The target is a cupin 2 conserved barrel domain-containing protein from Eurotiomycetes: MAETYPIGTRKECERLVRDWGFKHVFTWADGSNAHYPPHSHGGVTTHLIRQGTLTITYPDDNAKLHNGEVKKETFGVGARLDVPAGKLHEVWIGDSGCEYVIGE

The starting design is a 67-residue minibinder: SEIEYIIELFKELMYAINDLAEAAEENAEDDDDDENDPYYRLNQAMQAFMKEFLKENGAEELLAMFQ

The site centres on a target strand carrying F26 and W28, flanked by Y36 and H39 and by a helix bearing R10, K11, E14, R15 and R18. The binder meets it with three helices and an acidic loop. All structures and binding changes here are computed predictions, not observations. Each round modifies the parent sequence, meaning the best design so far.

## Round 1: D30K

Binder D30, in the acidic loop, only grazes target K11. With lysine here, computed binding goes down sharply, and no reliable pose emerges. Repulsion from the target's basic helix is a plausible cause.

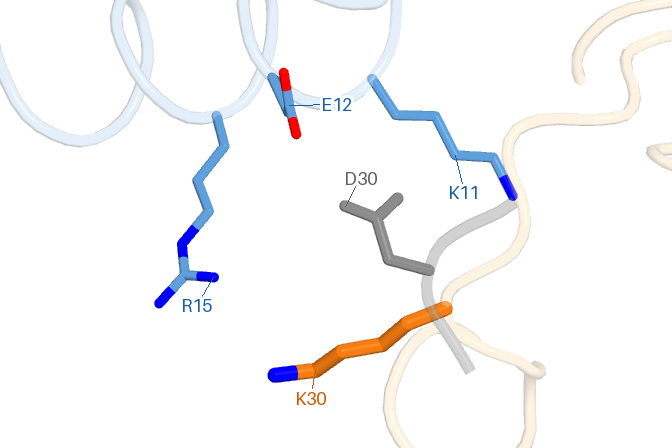
Binder D30K near target K11, E12 and R15, with the old side chain gray, the new one orange and target residues blue. Throughout, dashed lines are the polar contacts of just the one model drawn; some don't hold up in repeat predictions, and the text doesn't count them.

## Round 2: N18S and F66L

Binder N18, in helix 1, touches target F26 and hydrogen-bonds to the V25 backbone; binder F66, in helix 3, rests on target W28. The pair is predicted to be advantageous and enters the parent sequence. S18 hydrogen-bonds to target E14 and R18, L66 contacts target F26 and W28, and binder N43 now bonds to the target backbone. Smaller side chains may let the helices resettle, but this round isolates neither replacement.

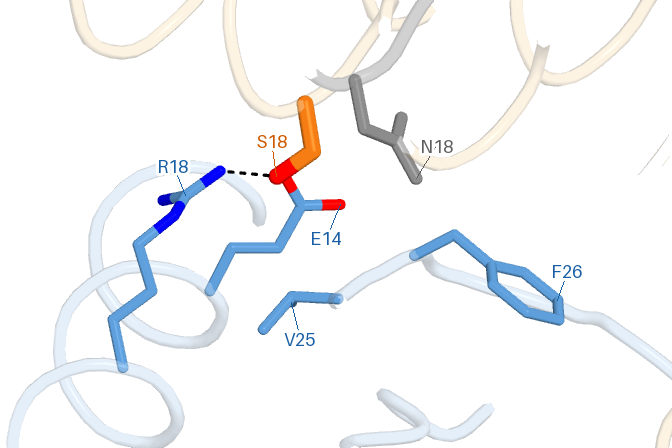
Binder N18S with target E14, R18, V25 and F26.

## Round 3: L63D

Binder L63, in helix 3, lies against target W28 and Y36. The aspartate variant is predicted to bind worse and is dropped. D63 keeps Y36 but loses W28 and approaches target D30, probably trading hydrophobic contact for repulsion.

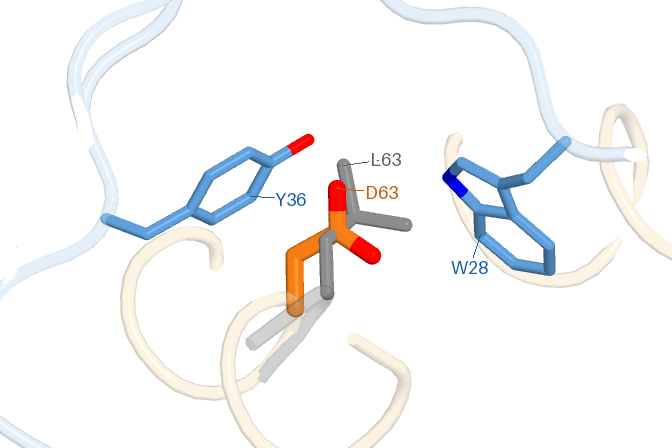
Binder L63D with target W28 and Y36.

## Round 4: M14I and Y39F

Binder M14, in helix 1, touches target F26, while Y39, in helix 2, brushes target R10 and K11. Computed binding goes down, so neither replacement is kept. I14 still meets F26, and F39 has no lasting contact. Binder F10 also leaves target W28, suggesting disturbed packing, for which either replacement could be responsible.

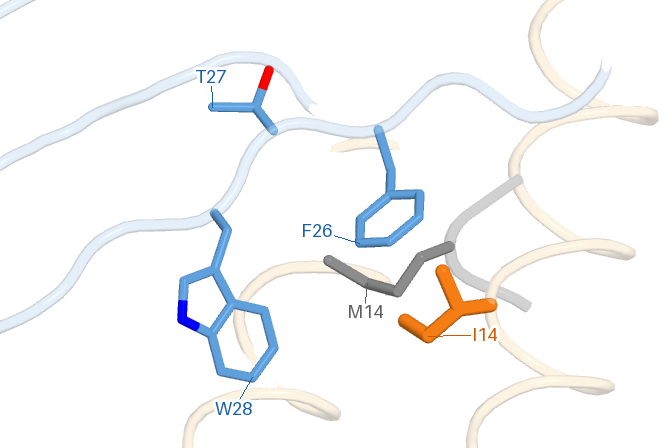
Binder M14I with target F26, T27 and W28.

## Round 5: Y15F

Binder Y15, in helix 1, contacts target H24 and F26 and hydrogen-bonds to E104. The phenylalanine variant is predicted to bind better and becomes the parent sequence. F15 loses that bond but fits against target H24, V25, F26 and E104. Seating the ring apparently matters more than keeping its hydroxyl.

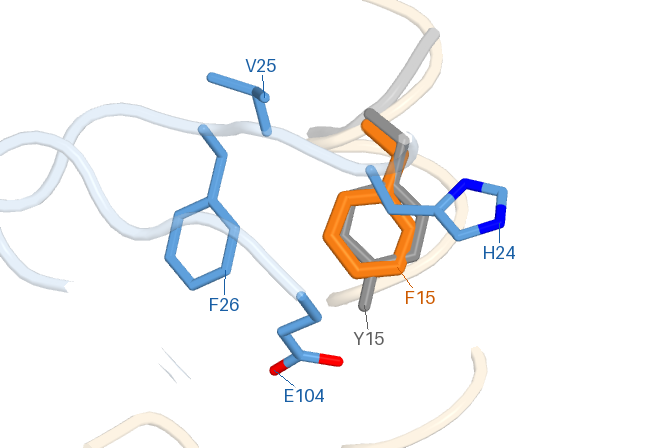
Binder Y15F with target H24, V25, F26 and E104.

## Round 6: D33E

Binder D33, in the loop, makes only glancing contact with target T9. The replacement is predicted to be tolerated, with binding about unchanged, and is not adopted. E33 likewise skims T9, so the extra length seems to add little in this pose.

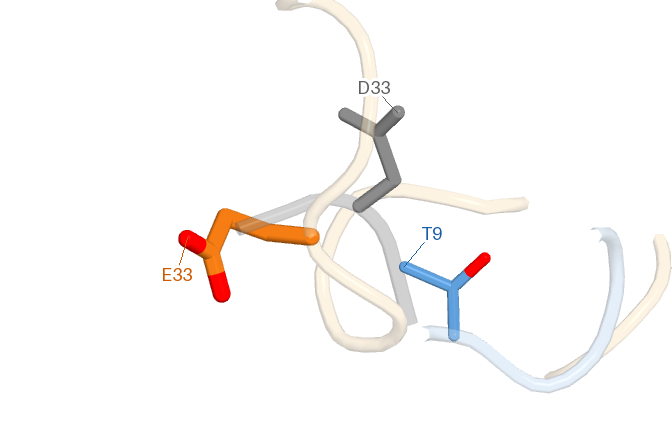
Binder D33E with target T9.

## Round 7: N43A

Binder N43, in helix 2, hydrogen-bonds to the backbone of target T27. Alanine is predicted to be damaging, and asparagine stays. A43 makes no persistent contact, and the missing amide bond probably explains the loss.

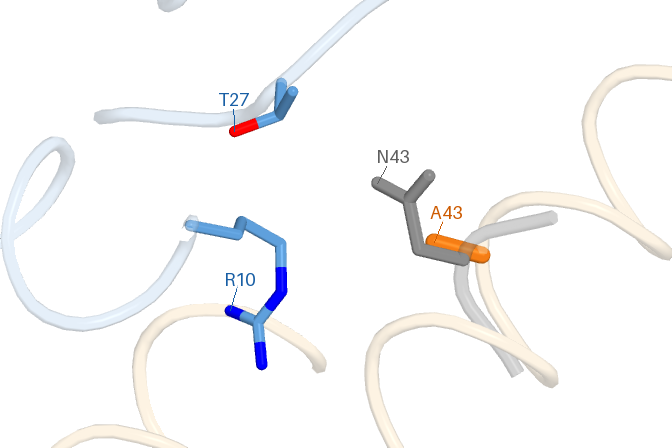
Binder N43A with target R10 and T27.

## Round 8: K51V

Binder K51, in helix 2, lies along target W28 and hydrogen-bonds to the A29 backbone. Computed binding goes down with valine, which is discarded. V51 still touches W28 but cannot make the bond, suggesting that lysine's reach and polar tip matter.

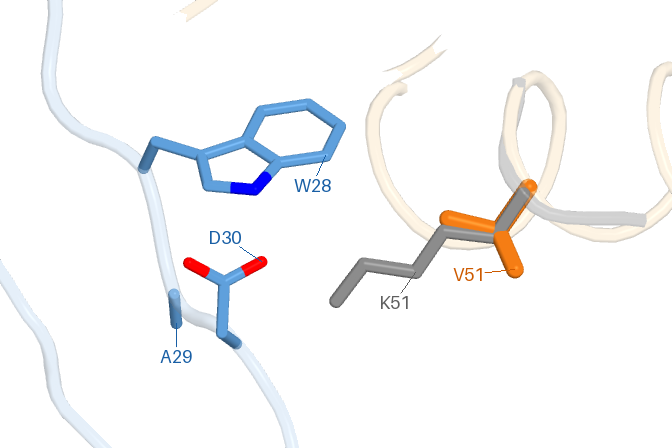
Binder K51V with target W28, A29 and D30.

## Round 9: L63E and Q67W

Binder L63 contacts target W28 and Y36. The binder's terminal Q67 touches target Y36 and H39, hydrogen-bonds to Y100, and uses its backbone to bond to H41 and H47. This variant is predicted to bind worse and is set aside. E63 bonds to Y36 but, like aspartate earlier, loses W28 and nears target D30. W67 shifts to target F26, W28, I102 and E104, giving up the H47 and Y100 bonds. Either change could account for the decline.

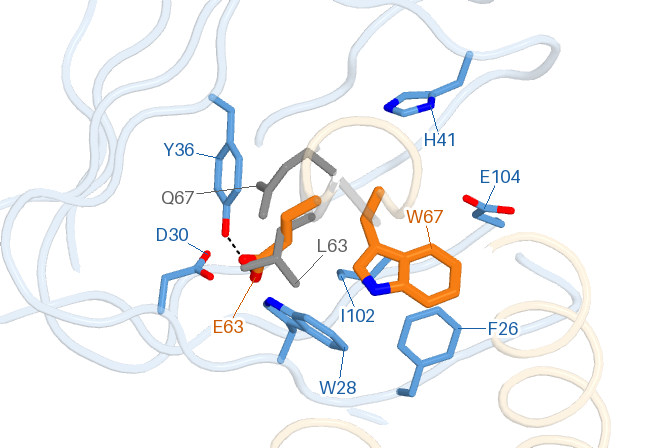
Binder Q67W and L63E with target F26, W28, D30, Y36, H41, I102 and E104.

## Round 10: Y40E

Binder Y40, in helix 2, rests against target R10. Glutamate is predicted to be damaging, so tyrosine remains. E40 forms a salt bridge with R10, while binder E25 loses its bridge to target R15. An exposed charge pair may be worth less than an aromatic ring against arginine.

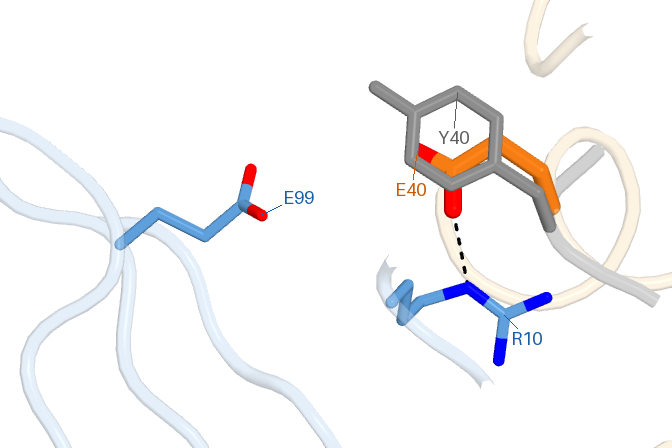
Binder Y40E with target R10 and E99.

## Round 11: S18K

Binder S18 hydrogen-bonds to target E14 and R18. The lysine variant is predicted to bind far worse and is rejected. K18 pairs with E14 and touches target V25, but brings positive charge close to R18, which loses its salt bridge with binder D19. Both bulk and charge probably count against it.

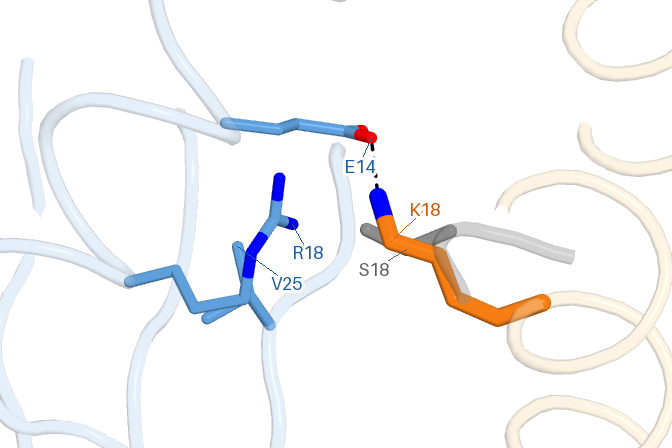
Binder S18K with target E14, R18 and V25.

## Round 12: A64T

Binder A64, in helix 3, touches target Y36 and H39, and its backbone bonds to H39. Computed binding goes up, and threonine joins the parent sequence. T64 loses that bond but adds contact with target P37, probably filling this edge of the site more fully.

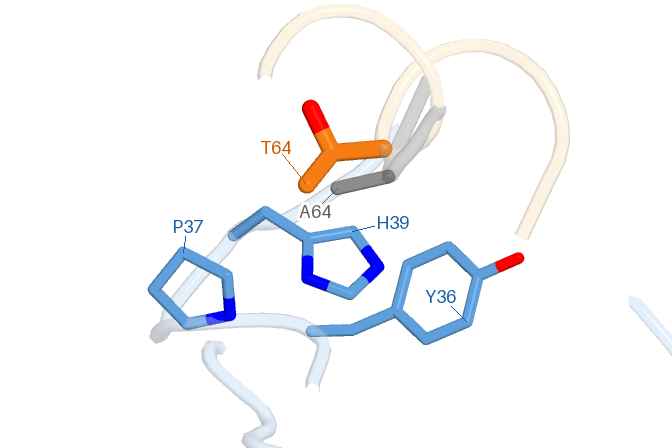
Binder A64T with target Y36, P37 and H39.

## Round 13: D33E and Q47N

Binder D33 grazes target T9. Binder Q47, in helix 2, touches target W28 and hydrogen-bonds to the T27 and A29 backbones. Together the replacements are predicted to be severely damaging, and both are dropped. The shorter N47 loses the T27 bond. E33 forms salt bridges with target R10 and R50, while binder D34 loses its hold on target T9, R10 and R50. Both disruptions may contribute.

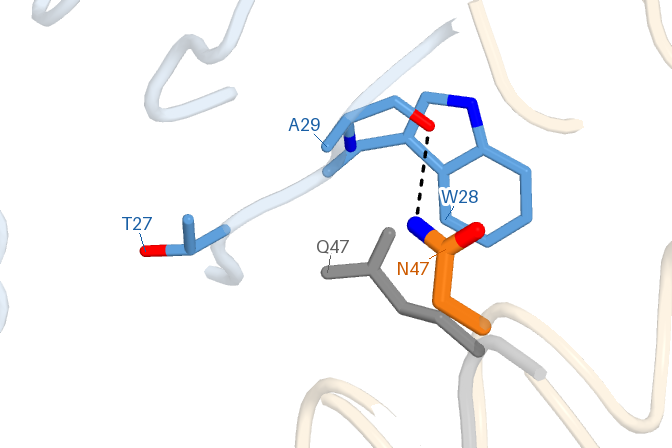
Binder Q47N with target T27, W28 and A29.

## Round 14: Q44D and L66F

Binder Q44, in helix 2, has no stable target contact, and L66 touches target W28. Computed binding goes down steeply, leaving the parent sequence unchanged. D44 pairs with target R10, and F66 meets target F26 and W28. However, binder F10 loses W28 and binder F15 loses target V25, so the new contacts may come at the expense of helix 1.

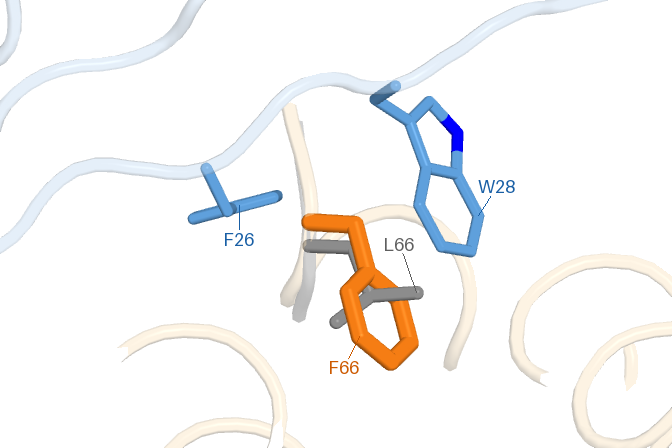
Binder L66F with target F26 and W28.

## Round 15: D33E

Binder D33, still skimming target T9, is now replaced alone in the parent sequence containing T64. The variant is predicted to bind worse and is not kept. E33 gains a salt bridge with target R50, so the contacts do not explain the result. Comparison with round 6 shows that a replacement's effect can depend on its background.

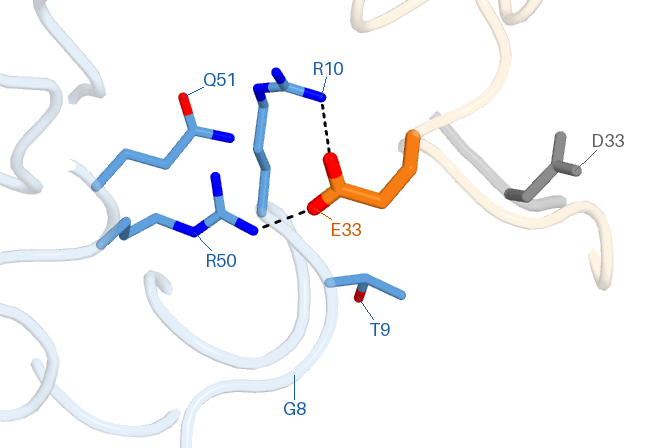
Binder D33E with target G8, T9, R10, R50 and Q51, the old binder overlaid on the new pose.

## Round 16: L66F

Binder L66, against target W28, now changes alone. Phenylalanine is predicted to be damaging, and leucine stays. F66 keeps W28, but binder F10, F15 and L63 lose target W28, V25 and Y36, respectively. The larger ring probably crowds its neighbours. The steeper fall in round 14 suggests that Q44D adds a cost there.

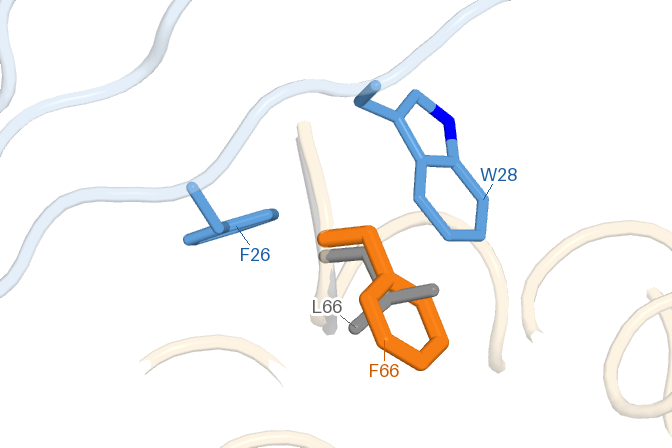
Binder L66F with target F26 and W28.

## Round 17: N36L and Q47N

Binder N36, in the loop, has no lasting target contact; binder Q47 touches target W28 and bonds to the T27 and A29 backbones. Computed binding is essentially unchanged, and the parent sequence stands. L36 finds no steady partner, and N47 again loses the T27 bond. New contacts, including binder N43 against T27, may compensate, although Q47N is never tested alone.

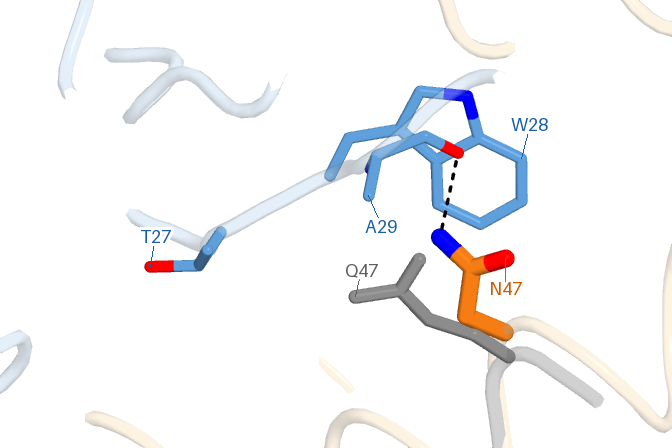
Binder Q47N with target T27, W28 and A29.

## The final design

The best design carries Y15F, N18S, A64T and F66L: SEIEYIIELFKELMFAISDLAEAAEENAEDDDDDENDPYYRLNQAMQAFMKEFLKENGAEELLTMLQ

It is predicted to bind far better than the starting design, with a confidently modelled interface.

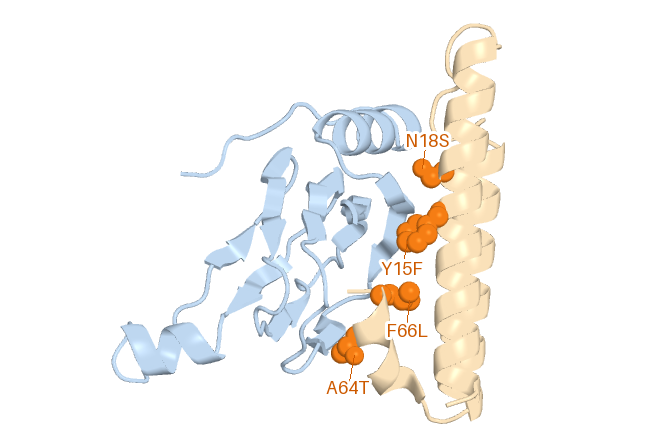
The final complex, with the target pale blue, the binder pale orange and side chains that differ from the start as orange spheres.

The predictions favor a hydrophobic centre, with binder F10, M14, F15, L63 and L66 covering target F26, W28 and their neighbours. Phenylalanine is preferred to tyrosine at binder position 15, leucine to phenylalanine at 66, and threonine to alanine at 64, beside target P37.

Around this centre, they favor polar side chains that reach the target backbone at T27 and A29, as binder N43, Q47 and K51 do. A small hydrogen-bonding residue suits binder position 18, and the terminal Q67 bonds to target H41, H47 and Y100. The target's basic helix is met by binder Y40 and the acidic D19, E22, E25, D34 and D37.

The predictions argue against lysine at binder positions 18 and 30, acids at 40 and 63, and short nonpolar side chains at 43 and 51. They give no reason to add a salt bridge at the cost of existing packing or backbone hydrogen bonds.